Researcher: The target is a thioredoxin-dependent peroxiredoxin from Actinomycetota.

Target sequence: MPAEVGDRAPDFTLPADSWEREVSLEEVLREGPVVLFFYPGDWSSVCTDQLDEVQDNLQEFSRRGARVLAISVDSPWSHRAWAEARGITFPLLSDFLRGVARDYGVLNERGFAERAYFVIDRDGRIRARRVERTPRDRPPLERVLGDLDGLL

Starting binder sequence: GKDEEMIREVARLGKEAAEKALPFGKDAVDEELRFAFRQAYKAYGLEKRPDVAKELKKALEEAYKEVTQ

Computed backbone of the complex, before any changes:
Amino acid sequence: MPAEVGDRAPDFTLPADSWEREVSLEEVLREGPVVLFFYPGDWSSVCTDQLDEVQDNLQEFSRRGARVLAISVDSPWSHRAWAEARGITFPLLSDFLRGVARDYGVLNERGFAERAYFVIDRDGRIRARRVERTPRDRPPLERVLGDLDGLL
Amino acid sequence: GKDEEMIREVARLGKEAAEKALPFGKDAVDEELRFAFRQAYKAYGLEKRPDVAKELKKALEEAYKEVTQ
């Protein structure tokens, strides 16, 4: 069943934007809450605008004790090339086999993730779940930070 | 069966990623298909199933030819 508010966030370990580095949700949660973004794919203008905005305001997440992770179906090679081109420093994780998007209930019929975010507290519970109505809609940063403030 | 369906799907996903990599050269295409193999190898426990791993590698080699020809 899709991950809902109040449920335990499905765990995962996924390759990051470096071939040899994997990121585990459970391990990151030991350091604090996580804001987990799903996005349709690297290189699109809407995804670029979204991730650039998150990067430009990354200190707002860290000030709240949170880590940012972003997931798409793209490979580590694509993620690294894109992150270097855009100056992204938070992890871009490769859900190549679509298993994590499926577990979170955000895999669409076309085989990529919907634009969505989850706020996950240190105990691994989903405290906010937002799935955008269309691929062109970006989550407003104020709403994301407001959901994160709800943990405090 | 389930193995043939898995091989077909992994090769399809690998080919799709490889096609996006083609403008960056044949080395990038190869890297995408090797990544596809590694992901399936881990996820489906192919270390213990060498016949299935061999068939998957064959399918991804065909994908390489299709993308680069």

Modeller: All structures and binding outcomes here are computational predictions, and none comes from an assay.

Researcher: The first candidate gives the binder p.Phe35Glu and p.Arg38Pro. What do these positions do?

Modeller: Both are in helix 2. Phe35 nestles against target Pro15, Trp19, Ser75, Pro76 and Phe96, and binder Arg38 leans on the same tryptophan. Predicted affinity decreases sharply, so the starting design remains the baseline. No reliable binding arrangement emerges. Glutamate probably puts charge into a largely nonpolar site, and proline may disrupt the helix.

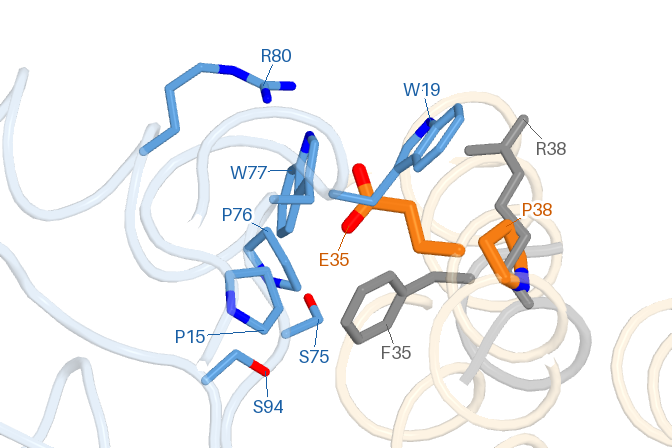
Binder p.Phe35Glu and p.Arg38Pro near target Pro15, Trp19 and Pro76, with old side chains gray, new ones orange and target residues blue. In every panel, a dashed line is a polar contact in that particular model; a bond that most other predictions lack is treated as absent in the text.

Researcher: What about p.Leu13Val with p.Arg38Met?

Modeller: Leu13, in binder helix 1, rests on target Phe96, while Arg38 meets target Trp19. The pair decreases predicted affinity and is dropped. Val13 touches target Phe96 and Arg98, and binder Ala17 also reaches that phenylalanine, but Met38 only grazes target Trp19. Poorer coverage of the tryptophan may contribute, as may valine's weaker preference for helices.

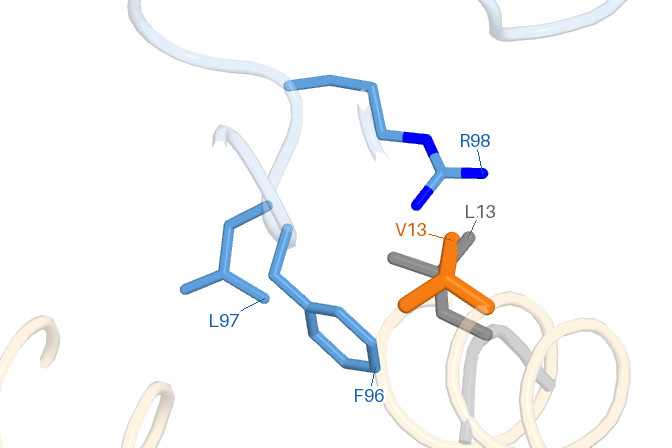
Binder p.Leu13Val beside target Phe96, Leu97 and Arg98.

Researcher: And p.Leu13Gln with p.Phe35Ile?

Modeller: Both original residues touch target Phe96, with Phe35 also filling the site around target Pro15 and Pro76. There is a large decrease in predicted affinity, and the baseline stands. The binder's placement becomes uncertain, plausibly because a polar amide and a branched side chain replace the original hydrophobic surfaces poorly.

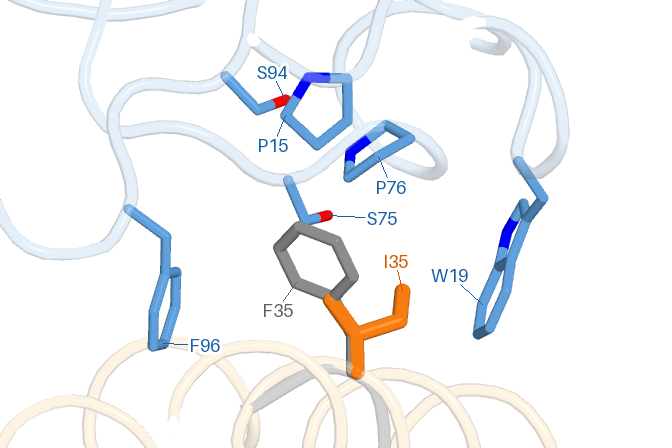
Binder p.Phe35Ile, overlaid on the earlier design's pose, near target Pro15, Trp19, Pro76 and Phe96.

Researcher: How do p.Gln39Phe and p.Lys42His fare in helix 2?

Modeller: Gln39 lies against target Phe96 and Leu97, and Lys42 forms a salt bridge with target Glu22. Predicted affinity decreases greatly, and neither is kept. The complex is too uncertain to read, but histidine, shorter and mostly neutral, probably loses the bridge, and phenylalanine may crowd its neighbours.

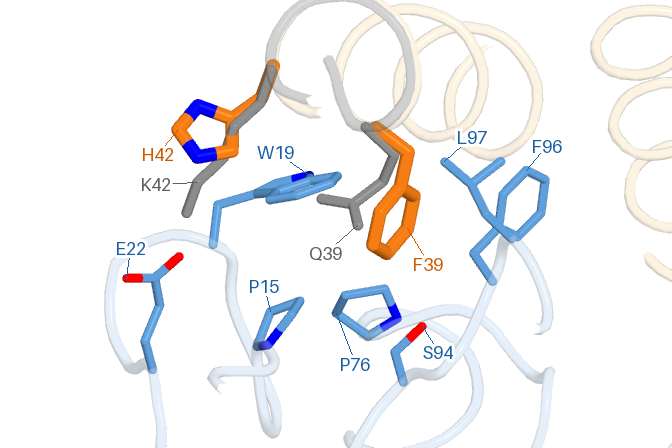
Binder p.Gln39Phe and p.Lys42His with target Glu22, Phe96 and Leu97.

Researcher: What does p.Ala28Leu do alone?

Modeller: Ala28, in helix 2, touches target Trp77. Predicted affinity increases, making this candidate the baseline. Leu28 keeps that contact, and binder Ala17 gains one with target Phe96. Leucine likely covers more of the broad indole ring than alanine's methyl group can.

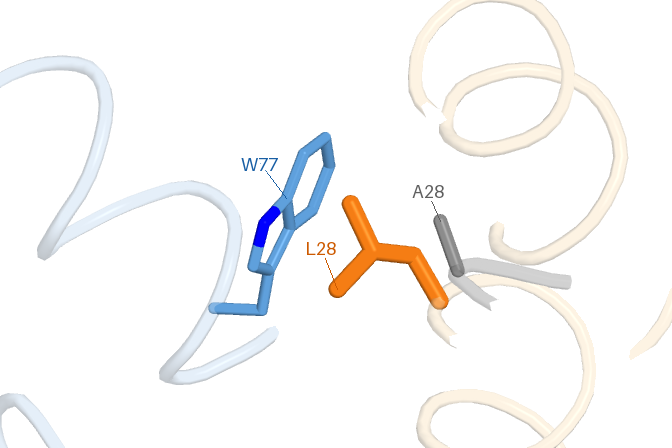
Binder p.Ala28Leu beside target Trp77.

Researcher: From there, what follows from p.Leu13Met and p.Glu16Gly in helix 1?

Modeller: In this baseline, Leu13 contacts target Phe96, Leu97 and Arg98, and binder Glu16 makes a salt bridge to that arginine. Predicted affinity decreases, so both are discarded. Met13 retains leucine's partners, whereas Gly16 has no lasting contact. The lost charge pair and glycine's flexibility are plausible causes.

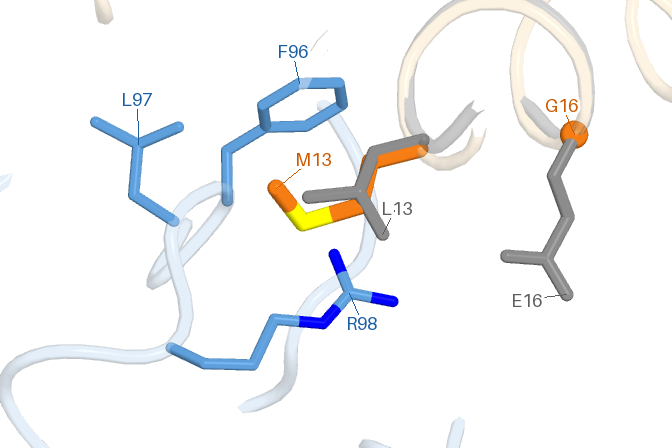
Binder p.Leu13Met and p.Glu16Gly with target Phe96, Leu97 and Arg98.

Researcher: What happens with p.Ala21Asn and p.Phe35Tyr?

Modeller: Ala21, in helix 1, touches target Trp77, and Phe35 occupies its site by target Pro15 and Pro76. Predicted affinity decreases steeply, leaving the baseline as it is. Asn21 loses the tryptophan contact. Tyr35 keeps the ring's partners and adds a hydrogen bond to target Ser94. These contacts hardly explain so large a loss, though burying the hydroxyl could cost more than its bond repays.

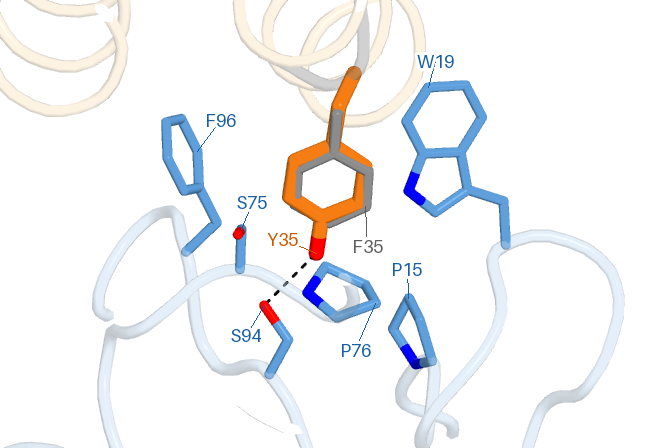
Binder p.Phe35Tyr among target Pro15, Trp19, Pro76, Ser94 and Phe96.

Researcher: And p.Phe24Trp together with p.Phe35Ile?

Modeller: Phe24, in helix 1, meets target Trp77 in the starting design, and Phe35 sits among target Pro15, Trp19, Pro76 and Phe96. This candidate is set aside after a large decrease in predicted affinity. It has no dependable docking position. As in the earlier Ile35 candidate, losing the flat ring is a suspect, though neither isolates it.

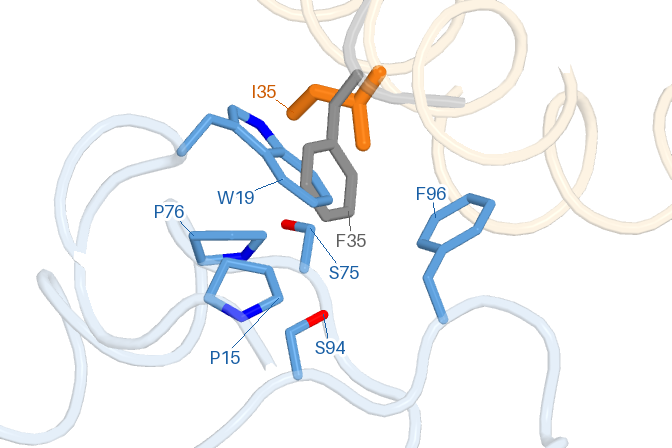
Binder p.Phe35Ile among target Pro15, Trp19, Pro76 and Phe96.

Researcher: What about p.Leu28Phe?

Modeller: Leu28 rests on target Trp77. With phenylalanine, predicted affinity decreases, so leucine stays. Phe28 still meets the tryptophan, but binder Ala17 loses target Phe96. The larger, stiffer side chain may shift how the helices sit.

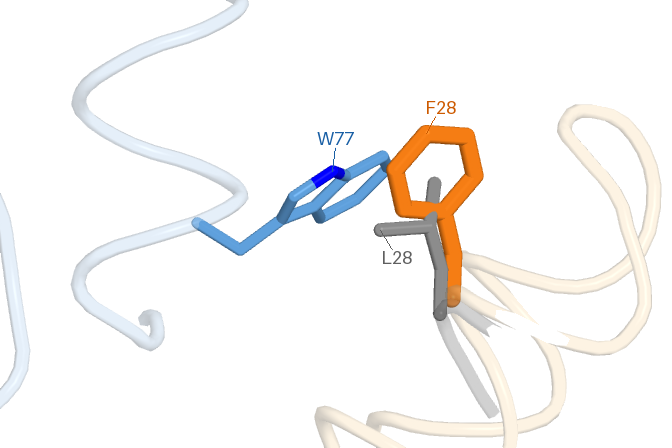
Binder p.Leu28Phe beside target Trp77.

Researcher: And if p.Glu16Lys accompanies p.Leu28Phe?

Modeller: Glu16 pairs with target Arg98, and Leu28 covers target Trp77. Predicted affinity again decreases, and the baseline holds. Phe28 keeps its tryptophan contact, binder Ala17 loses target Phe96, and Lys16 merely brushes target Arg110. Reversing the charge removes a salt bridge, although p.Leu28Phe is already unfavourable by itself.

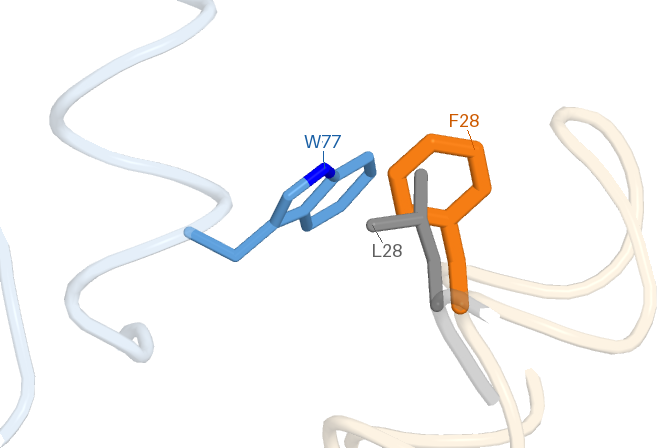
Target Trp77 with the binder substitution p.Leu28Phe.

Researcher: What does p.Phe35Asn do on its own?

Modeller: Phe35 touches target Pro15, Trp19, Ser75, Pro76 and Phe96. The substitution decreases predicted affinity and is not retained. Asn35 reaches only target Trp19, a contact that binder Gln39 gains and binder Arg38 loses. A small polar amide probably leaves much of the nonpolar site unfilled.

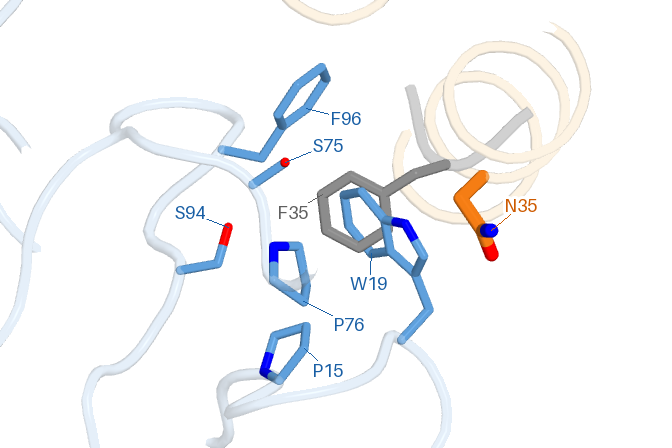
Binder p.Phe35Asn with target Pro15, Trp19, Ser75, Pro76 and Phe96.

Researcher: How about p.Ala17Asp with p.Glu31Lys?

Modeller: Ala17, in helix 1, touches target Phe96, and Glu31, in helix 2, lies against target Trp19. Predicted affinity increases, and both join the baseline. Asp17 only skims target Ser75 and Phe96, while Lys31 stays on target Trp19. Binder Gln39 gains target Pro15, and binder Phe35 loses target Ser75. These contacts offer no clear explanation; the redistributed charge may suit the target better.

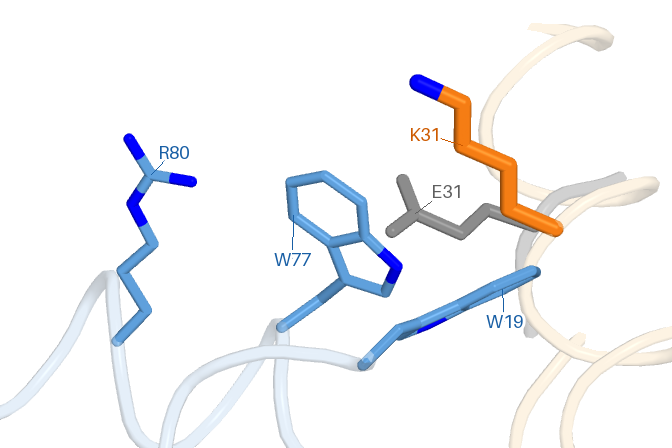
Binder p.Glu31Lys near target Trp19, Trp77 and Arg80.

Researcher: What comes of p.Leu13Ala and p.Lys42His?

Modeller: Leu13 now contacts target Phe96 and Arg98, and Lys42 bridges to target Glu22. Predicted affinity decreases sharply, so neither carries forward. The binder cannot be placed with confidence, perhaps because it gives up hydrophobic bulk on one helix and a charge pair on the other.

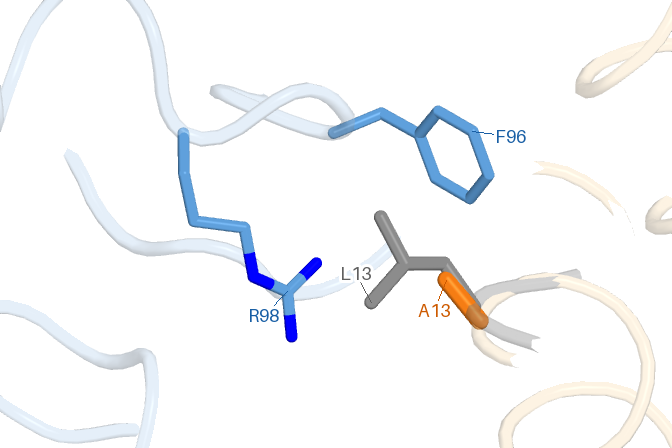
Binder p.Leu13Ala, overlaid on the earlier design's pose, beside target Phe96 and Arg98.

Researcher: What about the reversion p.Leu28Ala?

Modeller: Leu28 still sits against target Trp77. Restoring alanine decreases predicted affinity, and leucine remains. Ala28 touches the same ring, and binder Phe35 regains target Ser75. With both alanine and phenylalanine faring worse, a medium-sized aliphatic side chain seems to fit best.

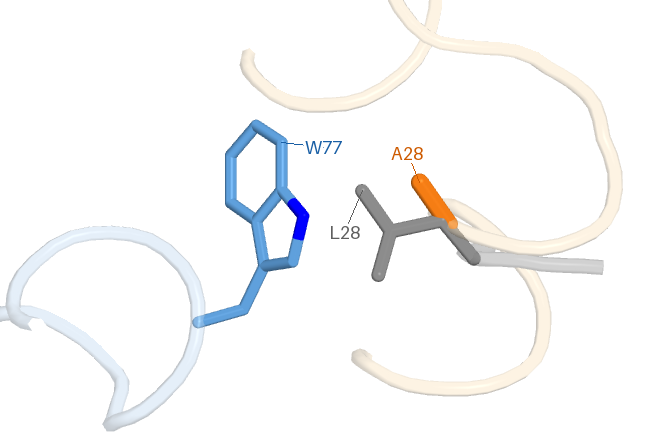
Binder p.Leu28Ala beside target Trp77.

Researcher: And the neighbouring substitutions p.Glu16Trp and p.Asp17Trp?

Modeller: Both original residues make only glancing contact here, Glu16 with target Arg98 and Asp17 with target Ser75 and Phe96. Predicted affinity decreases, and the baseline is unchanged. Trp16 finds no stable partner, while Trp17 spreads over target Asp74, Ser75, Trp77, Ser78 and Phe96. Binder Leu28 adds target Trp19, and binder Glu32 adds target Trp77. The broader contact does not explain the loss; covering polar groups or removing negative charge might.

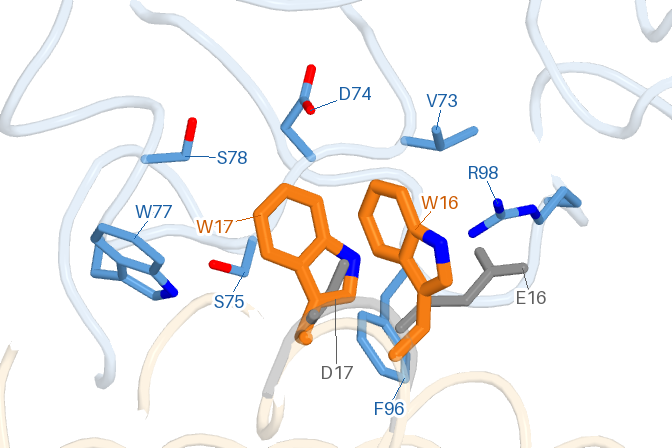
Binder p.Glu16Trp and p.Asp17Trp near target Asp74, Ser75, Trp77, Phe96 and Arg98.

Researcher: How does the candidate with p.Gly14Arg and p.Phe35Tyr compare?

Modeller: Gly14, in helix 1, just reaches target Phe96, while Phe35 contacts target Pro15, Trp19, Pro76 and Phe96. The decrease in predicted affinity is large, and both are dropped. No trustworthy complex emerges. Arginine may lack room where glycine sits, and tyrosine again appears in a large loss, though never alone.

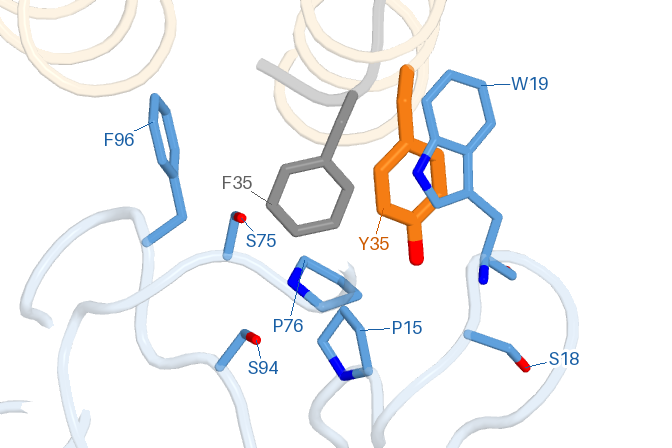
Binder p.Phe35Tyr, overlaid on the earlier design's pose, near target Pro15, Trp19, Pro76 and Phe96.

Researcher: What about p.Leu13Trp with p.Phe24Ala?

Modeller: Leu13 touches target Phe96 and Arg98, while Phe24 has no persistent target contact in this baseline. Predicted affinity increases, and this candidate becomes the baseline. Trp13 spans target Phe96, Leu97 and Arg98, and Ala24 stays unengaged. Binder Tyr44 gains target Leu97, while binder Gln39 loses target Pro15. The indole plausibly covers this target loop more fully, though the alanine's share cannot be separated.

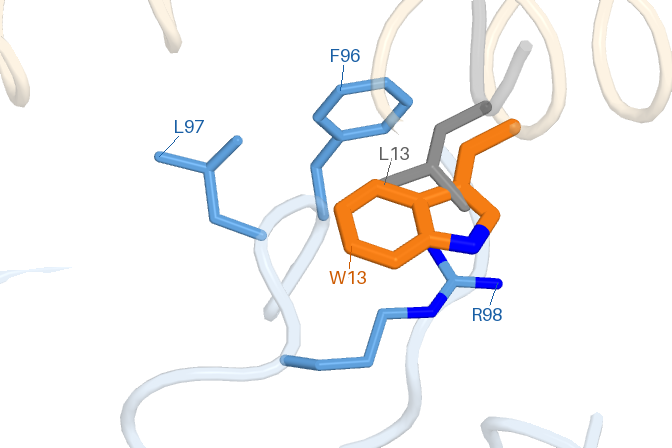
Binder p.Leu13Trp beside target Phe96, Leu97 and Arg98.

Researcher: And p.Val10Trp with p.Lys42His?

Modeller: Val10, in helix 1, rests on target Phe96, and Lys42 pairs with target Glu22. Predicted affinity decreases greatly, so the baseline stays. The binding geometry is uncertain. Another tryptophan near binder Trp13 may overcrowd the site, while histidine probably forfeits the salt bridge.

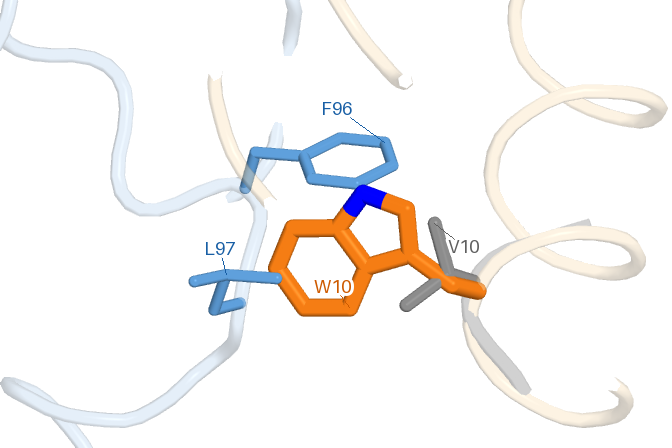
Binder p.Val10Trp, overlaid on the earlier design's pose, near target Phe96 and Leu97.

Researcher: What do p.Val10Arg and p.Trp13Asn do?

Modeller: Val10 and Trp13 both touch target Phe96, with Trp13 extending to target Leu97 and Arg98. Predicted affinity decreases steeply, and neither substitution is kept. There is no reliable placement to inspect. Polar replacements likely strip away the loop's hydrophobic cover, and the new arginine may be repelled by target Arg98.

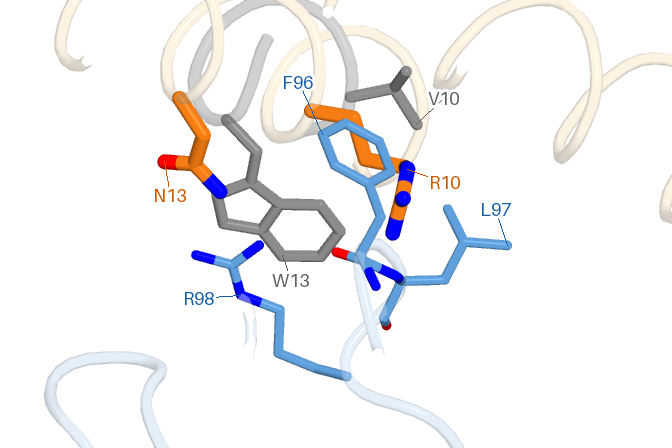
Binder p.Val10Arg and p.Trp13Asn, overlaid on the earlier design's pose, near target Phe96, Leu97 and Arg98.

Researcher: Which design is best overall?

Modeller: The one carrying p.Leu13Trp, p.Ala17Asp, p.Phe24Ala, p.Ala28Leu and p.Glu31Lys. Its predicted affinity is far higher than the starting design's, and its interface is modelled with confidence.

Final binder sequence: GKDEEMIREVARWGKEDAEKALPAGKDLVDKELRFAFRQAYKAYGLEKRPDVAKELKKALEEAYKEVTQ

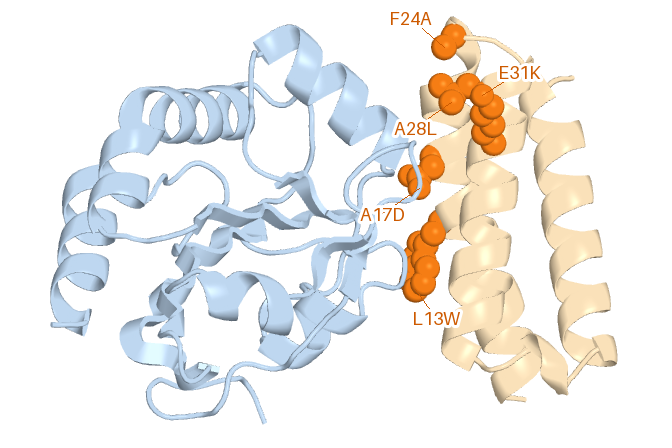
The whole final complex, with the target pale blue, the binder pale orange and side chains that differ from the start as orange spheres.

Researcher: What does this target want from a binder?

Modeller: The predictions favour hydrophobic cover for target Phe96, Leu97 and Trp77. In the final design, binder Val10, Trp13, Phe35, Ala36 and Gln39 surround target Phe96, while binder Trp13, Gln39 and Tyr44 meet target Leu97. Binder position 35 favours phenylalanine, which also reaches target Pro15, Pro76 and Trp77; every candidate replacing it fares worse. Position 28 prefers leucine to alanine or phenylalanine against target Trp77, and position 13 accommodates a broad aromatic ring.

Polar contacts complete the modelled interface: binder Lys42 pairs with target Glu22, binder Lys20 pairs with target Asp74, and binder Glu32 hydrogen-bonds to target Ser75.

The predictions argue against small or polar residues at binder position 13, histidine at 42, bulky residues at 10 and 14, and proline within helix 2, although all these warnings rest on paired substitutions. They favour side chains that fit their site, since extra contacts alone do not ensure higher predicted affinity.